A tryptophan on one helix of the target, next to an aspartate, marked one edge of the site addressed in this design run. The rest of the site combined leucines and threonines with acidic side chains and a lysine-bearing loop. The target was a noncanonical pyrimidine nucleotidase of the YjjG family from Bacteroidota, possibly a single domain of it, and the binder was an 80-residue miniprotein. Every structure and every judgment about binding here came from computational prediction, not from measurement.

Target sequence: MPNNIFFDLDHTIWDFDANADETLRELYEFYQLAQYSDHTPDEFVAIYYEKNDALWTLYRQHKIKKELLRTKRFTDTFLEMGVQANDIPQDIWDRYLDICPTKTKLMPGAIETLDYLTGKYDIHLITNGFAETQRRKLKHSNLEKYFKTLTISEEVGVQKPHPEIFSAALKNAGSSLSQSSYVGDNPIADVQGGLNSGWKVFWYNPHDKDLSDELLTHSNLRMILELKELITQL

Starting binder sequence: MSEEKREKLLEKLEEFLEAFLDSNGNSPETESILSELEDSEYEEEFLDYGILATYLSSKNMSREEAIEMILEEYKSFLEE

Here is the predicted structure of the unmutated complex.
Amino acid sequence: MPNNIFFDLDHTIWDFDANADETLRELYEFYQLAQYSDHTPDEFVAIYYEKNDALWTLYRQHKIKKELLRTKRFTDTFLEMGVQANDIPQDIWDRYLDICPTKTKLMPGAIETLDYLTGKYDIHLITNGFAETQRRKLKHSNLEKYFKTLTISEEVGVQKPHPEIFSAALKNAGSSLSQSSYVGDNPIADVQGGLNSGWKVFWYNPHDKDLSDELLTHSNLRMILELKELITQL
Amino acid sequence: MSEEKREKLLEKLEEFLEAFLDSNGNSPETESILSELEDSEYEEEFLDYGILATYLSSKNMSREEAIEMILEEYKSFLEE
């Protein structure tokens, strides 16, 4: 029986940074934000990332709801840019949600790796995010065909690194932990979450970032710099 | 924060949201409400919630439902 391999989506397969950056720059031009603020497109994008990261932390802690996160990441950005509340485009949050998941940039080697693995493994997804958004990313990037099961945090009701989402993924796949490996980029959600749940974890670390010595020496952890390393290391 | 202060702040937010929705944005009435707040962080929170209320009301949610949802969320936020 083939072993099972589970992937994170954002920053592992789907190039979130490149796709979000492109979307935000399109929105900057579409709304002509230069007319309202001296902030450059680079500054707009940087402020947005800071606000979005902070709000996702609150959302994971159940301190804010999805609707507030979706609007507040933009309103906080615009208010910091000095844009008056009445000048904030009221449809920008919907336009972002319409456009961003349609972007198709993937992490280097993603398709080559998935094409190789599909004939040899059952492939599954474990992703933190909103169900409609994550499914649209898969559809528009032609990734749906690779994944036998999808485990999405919004549908489970808990997010990585909570062990319940990893358990749900095994149940969805009909797989045992001993026949499963996990691939992700995030040191907390993917690496700590996977290792604490007893998984074999491939840490996708394309920028060669550091990790604690305890984690780096963990017998279930393997660091990879390129996704294609999975072809020789599985 | 005391229970009395929390309840007062929620009453102020409700007053603000009604005014913000009535004026379709920030206005002299909403600015008057904001000026009564002791901390600029509350003013920024009120503005964020005003914009959220406008967005939710533009969708399939009634004005009363939007305000109620926001007050419930803010109450939970304040209890930390």
């Amino acid at each position: 029986m083939p072993n099972n391999i589970f992937f994170d989506l954002d920053h592992t397969i789907w190039d979130f940074d490149a796709n979000a950056d492109e979307t935000l720059r399109e929105l900057y031009e579409f709304y002509q934000l230069a007319q309202y603020s001296d902030h450059t497109p680079d500054e707009f994008v940087a402020i947005y990332y800071e606000k979005n990261d902070a709000l996702w932390t609150l959302y994971r802690q159940h301190k804010i709801k999805k609707e507030l996160l979706r609007t507040k990441r933009f309103t906080d950005t615009f208010l910091e840019m000095g844009v008056q509340a009445n000048d904030i485009p009221q449809d920008i949050w919907d336009r972002y949600l319409d456009i961003c998941p349609t972007k198709t940039k993937l992490m280097p080697g993603a398709i080559e790796t998935l094409d190789y693995l599909t004939g040899k493994y059952d492939i599954h997804l474990i992703t933190n995010g909103f169900a409609e958004t994550q499914r649209r990313k898969l559809k528009h990037s032609n990734l749906e065909k690779y994944f036998k099961t999808l485990t999405i945090s919004e549908e489970v009701g808990v997010q990585k690194p909570h062990p319940e989402i990893f358990s749900a993924a095994l149940k969805n796949a009909g797989s045992s932990l001993s026949q499963s490996s996990y691939v992700g980029d995030n040191p907390i959600a993917d690496v700590q979450g996977g290792l604490n749940s007893g998984w074999k974890v491939f840490w996708y670390n394309p920028h060669d970032k550091d990790l604690s010595d305890e984690l780096l020496t963990h017998s279930n952890l393997r660091m990879i710099l390129e996704l294609k390393e999975l072809i020789t290391q599985l | 924060m005391s229970e009395e202060k929390r309840e007062k702040l929620l009453e102020k937010l409700e007053e603000f949201l009604e005014a913000f929705l009535d004026s379709n944005g920030n206005s002299p009435e909403t600015e008057s409400i904001l000026s009564e707040l002791e901390d600029s962080e509350y003013e920024e929170e009120f503005l964020d919630y005003g914009i959220l209320a406008t967005y939710l009301s533009s969708k399939n949610m009634s004005r009363e439902e939007a305000i109620e949802m926001i007050l419930e969320e803010y109450k939970s936020f304040l209890e930390e």

In the starting model, the binder's third helix supplied most of the interface. Its I51 and Y55 lay against that tryptophan, target W93, while its Y55 and K59 made polar contacts with target D94. Binder Y49, L52 and L56 covered target E67 and L68, and binder D48 sat near target K72, T75 and D76. From the fourth helix, binder E73 reached the target loop at I64 and K65. Each round altered the best design so far, called the parent sequence.

Round 1 tested L52→A + E80→L, and the variant was expected to be a weaker binder. Binder L52 had rested against target E67 and L68, whereas E80, in the binder's terminal loop, only grazed target K63. The variant could not be placed on the target with confidence. Shrinking leucine to a methyl group probably removed useful nonpolar surface, although the two substitutions were not separated.

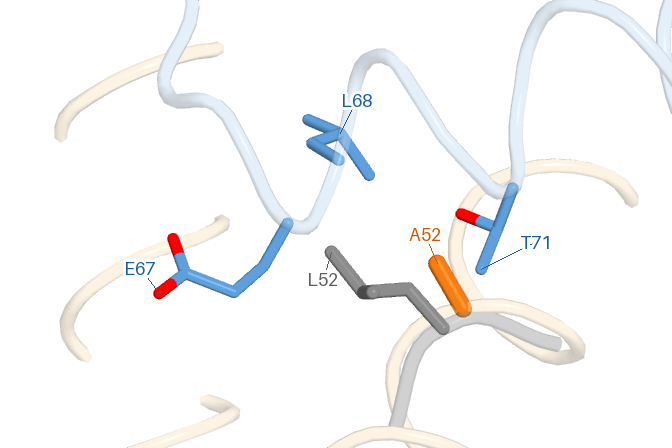
L52→A beside target E67, L68 and T71, with the old side chain in gray, the new one in orange and target residues in blue. Here and below, any dashes link polar atoms that lie close in one sampled model; only those that persist from model to model count as bonds in the text.

In round 2, E44→Q was favored by the calculation. The glutamate, on the binder's third helix, had made no lasting contact. The glutamine hydrogen-bonded to target D76 and lay against target L79. An amide can donate a hydrogen bond to an aspartate that a carboxylate would repel, which plausibly explained the gain. This variant became the parent sequence.

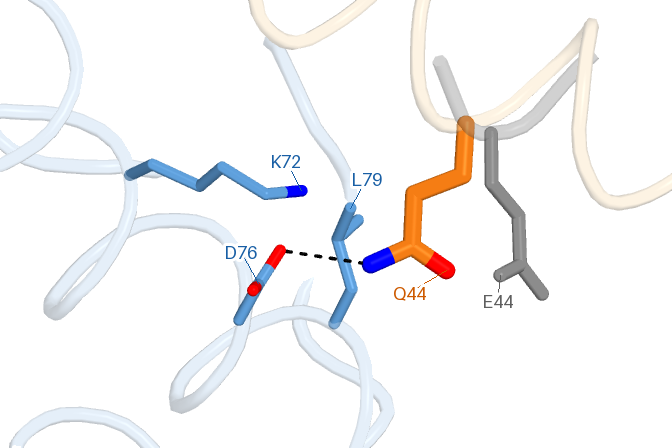
E44→Q with target K72, D76 and L79.

Round 3 introduced K59→F, giving what was expected to be a much weaker binder. Binder K59, on the third helix, had formed a salt bridge with target D94, and without the lysine no reliable complex emerged. A phenyl ring offers an aspartate neither a positive charge nor a conventional hydrogen bond, so it was probably a poor match for this polar edge.

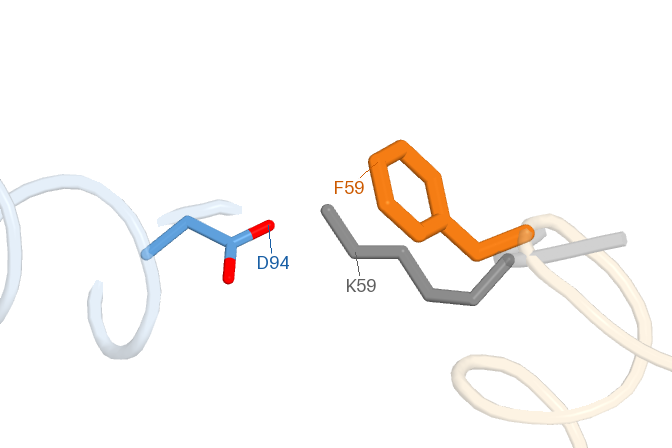
K59→F near target D94, with the variant laid onto the parent's pose.

The calculation strongly disfavored L52→K in round 4. The leucine's contacts with target E67 and L68 gave way to an uncertain binding pose. A lysine might have paired with E67, but the result suggested that burying a charge here cost more than such a pairing could repay.

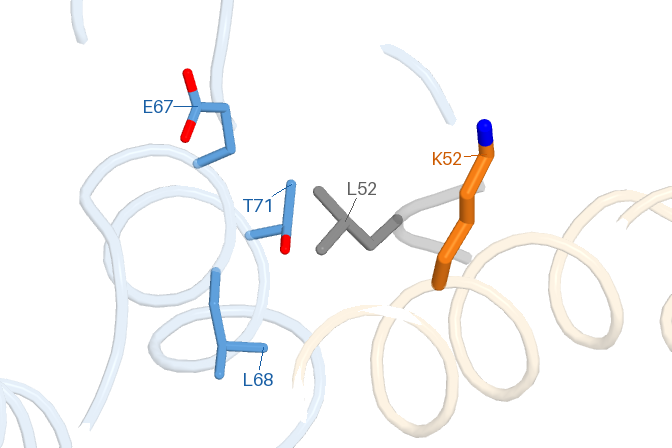
L52→K with target E67, L68 and T71.

With E73→K, round 5 produced a variant expected to be a far weaker binder. Binder E73 had leaned on target K65 and hydrogen-bonded to its backbone, and the lysine variant had no dependable docked structure. Reversing the charge removed a hydrogen-bond acceptor and probably set a positive group against a loop already carrying target K63 and K65.

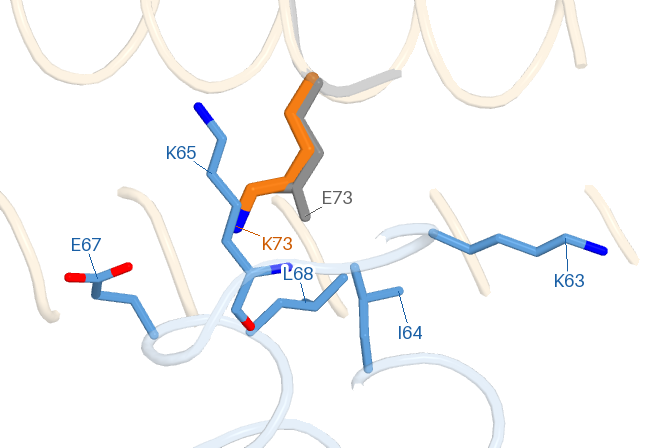
E73→K, laid onto the parent's pose, near target K63, I64, K65, E67 and L68.

Round 6 combined E45→T + L52→I and was favored by the calculation. Binder position 45, on the third helix, made no persistent contact in either form. At position 52, the contacts moved from target E67 and L68 to target T71, K72 and T75. Binder D48 also settled against target T75, binder I51 against target A85, and binder M69 against target K65.

Some polar links disappeared: binder Q44 lost its hydrogen bond to target D76, binder D48 its salt bridge to target K72, and binder N26 its backbone hydrogen bond to target N86. Isoleucine stays nonpolar but branches closer to the backbone, and it may have seated the helix better, though a contribution from T45 could not be excluded. Both substitutions were carried forward.

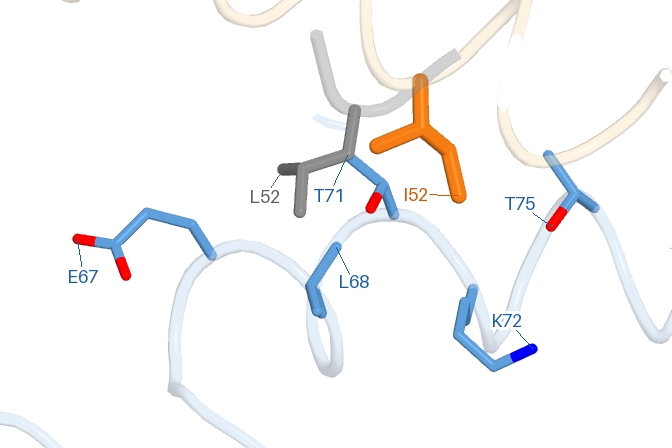
L52→I with target E67, L68, T71, K72 and T75.

Round 7 applied E73→K to the new parent sequence, and it was heavily disfavored by the calculation. Here binder E73 had been lying against target I64 and L68 without the backbone hydrogen bond, yet the lysine again left the pose unresolved. This suggested that charge mattered beyond that particular bond.

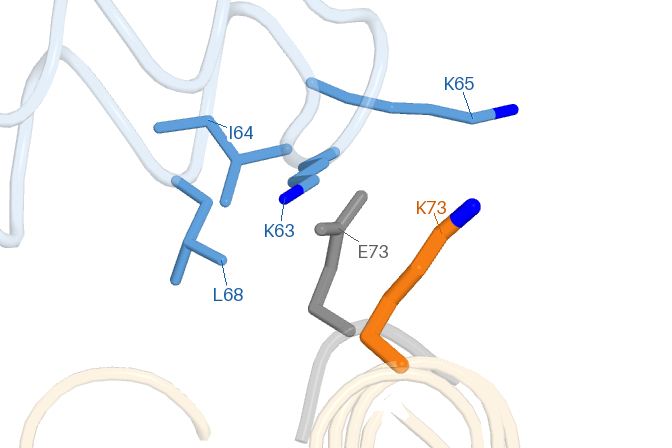
E73→K with target K63, I64, K65 and L68.

In round 8, Q44→N + L56→F + M69→R + I70→N yielded a variant expected to be a much weaker binder. Binder Q44 had touched target L79, and binder L56 target E67. On the binder's fourth helix, M69 had covered target K65, E67 and L68, while I70 just brushed L68. No trustworthy complex was obtained. Placing two polar side chains beside a target leucine was one possible cause, but no single substitution could be blamed.

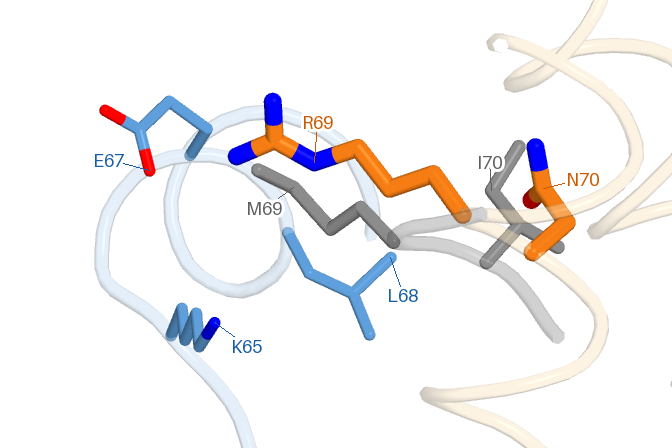
M69→R + I70→N with target K65, E67 and L68.

Round 9 made the substitution D48→S, and the result was expected to be a stronger binder. The aspartate had lain against target T75, close to the like charge of target D76. The serine hydrogen-bonded to both, so a small neutral hydroxyl apparently turned a repulsion into an attraction. Binder N26 regained its backbone bond to target N86, binder L47 met target L79, and binder Y49 met target K72, while binder M69 left target E67. S48 joined the parent sequence.

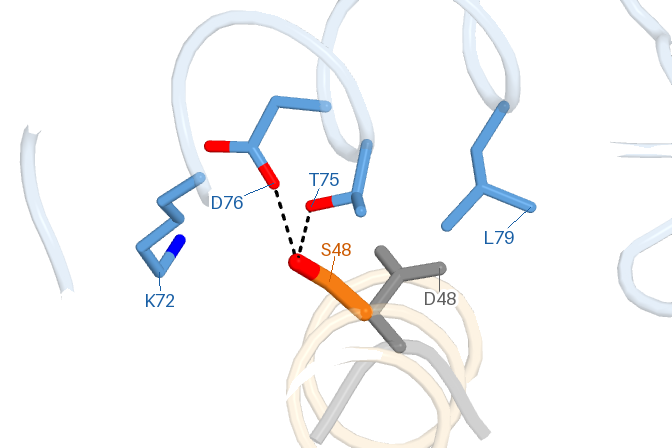
D48→S with target K72, T75, D76 and L79.

E14→K, in round 10, was neither favored nor disfavored by the calculation. The position lay on the binder's first helix, and neither side chain engaged the target steadily, which probably explained why a charge reversal mattered so little. The parent sequence was kept.

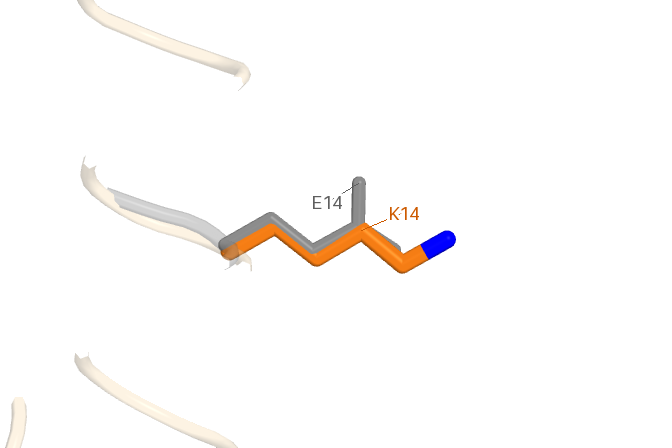
E14→K, with no target residue close enough to be drawn.

Round 11 paired L47→A + I51→V, a combination disfavored by the calculation. Binder A47 still touched target L79, as the leucine had. Binder V51 kept the isoleucine's contacts with target T75, A85 and I88, but exchanged W93 for Q90. Trimming two neighbors on the third helix may have left this largely nonpolar patch underfilled, though their separate effects were unknown.

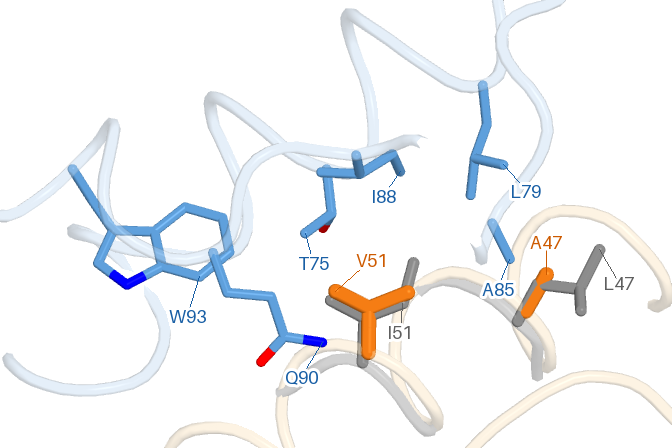
L47→A + I51→V with target T75, L79, A85, I88, Q90 and W93.

A far weaker binder was expected from round 12, which carried I51→E + E73→W. Binder I51 had nestled among target T75, A85, I88 and W93, and binder E73 against target I64 and L68. The variant's placement was uncertain. Either a carboxylate in a nonpolar hollow or a bulky, uncharged ring beside the lysine-bearing loop could have been responsible.

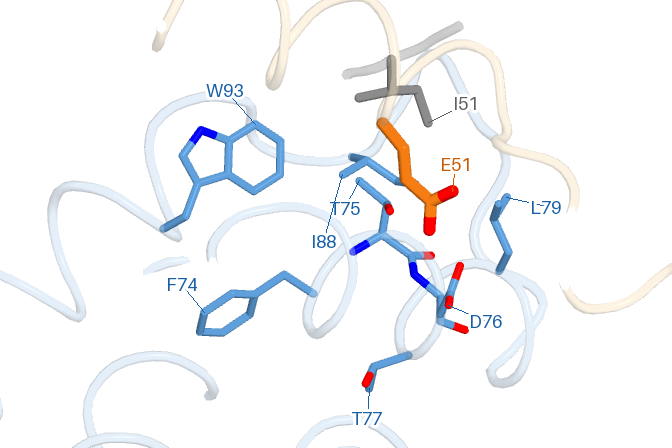
I51→E, laid onto the parent's pose, near target T75, D76, L79, I88 and W93.

Round 13 brought together N26→H + Q44→L + Y55→Q + M69→D, and the calculation strongly disfavored it. In its binder loop, H26 preserved the backbone hydrogen bond to target N86, but binder L44 scarcely reached target L79. Binder Y55 had spanned target T71, W93 and D94 and hydrogen-bonded to D94, whereas the glutamine touched and hydrogen-bonded to W93 alone. Binder D69 lost the methionine's contacts with target K65 and L68. Reduced packing at positions 55 and 69 was a likely explanation, though neither was tested alone.

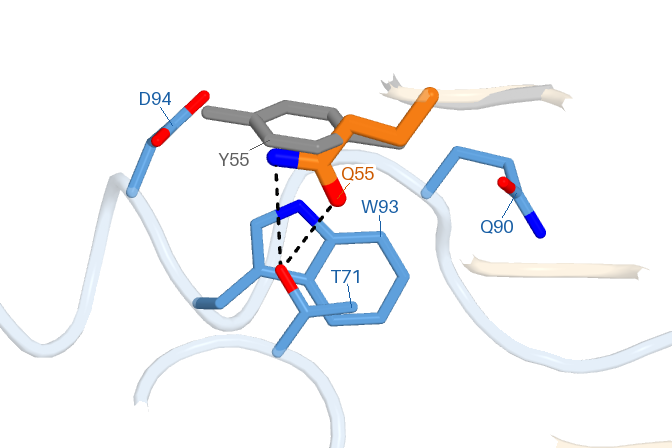
Y55→Q with target T71, Q90, W93 and D94.

After T54→E in round 14, the variant was expected to bind about as well as the parent sequence. The threonine, on the binder's third helix, had made only glancing contact with target Q90, and the glutamate hydrogen-bonded to it. Such a bond may gain little when water can satisfy both partners. The substitution was not retained.

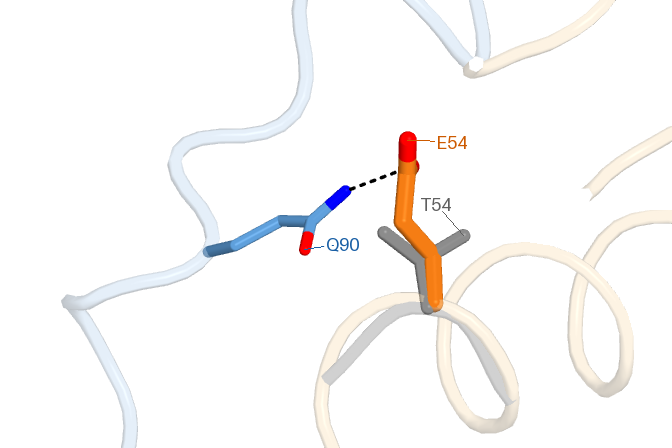
T54→E with target Q90.

Round 15 tested I51→V + L56→F + E73→D + S76→K, and this variant was expected to be a stronger binder. Binder V51 again traded target W93 for Q90. Binder F56 lay across target E67 and T71, where the leucine had barely reached E67. Binder D73 kept the negative charge and the contacts with target I64 and L68, while also touching target K65 and hydrogen-bonding to its backbone. On the same helix, binder K76 skimmed target H62 and K63, where the serine had made no steady contact.

Binder T54 also settled against target Q90, and binder Y55 gained a backbone hydrogen bond with that residue. The salt bridge from binder K59 to target D94 was lost, so that bridge alone might not explain round 3. V51 and F56 had each appeared in a disfavored combination, which showed why a group's outcome could not be assigned to its members. All of this round's substitutions were retained.

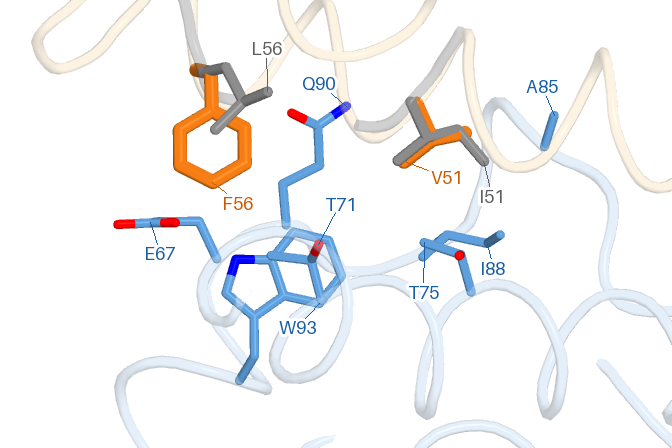
I51→V + L56→F with target E67, T71, T75, A85, I88, Q90 and W93.

That variant was the best of the run. It had a confidently modelled interface and was expected to be a far stronger binder than the starting design.

Final binder sequence: MSEEKREKLLEKLEEFLEAFLDSNGNSPETESILSELEDSEYEQTFLSYGVIATYFSSKNMSREEAIEMILEDYKKFLEE

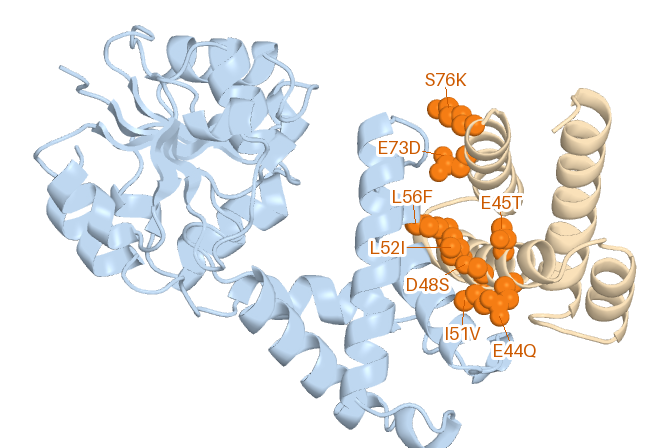
The final complex, with the target in pale blue, the binder in pale orange and side chains that differ from the start as orange spheres.

Overall, the predictions favored a binder whose third helix laid nonpolar side chains along the target: leucine at 47 against L79, isoleucine or valine at 51 against T75, A85 and I88, and isoleucine at 52 against L68, T71 and K72. The best design also set tyrosine at 55 against target W93 and D94, phenylalanine at 56 against target E67 and T71, and methionine at 69 against target K65 and L68, though none of these was tested alone. Single substitutions gave the clearest guidance. They favored neutral hydrogen-bond donors over acids at binder positions 44 and 48, near target D76, and an acid over lysine at 73, facing the target loop around K65. The predictions argued against lysine at 52 or 73 and phenylalanine at 59 and, less conclusively, against a charge at 51 or 69, alanine at 47 or 52, and loss of the aromatic ring at 55.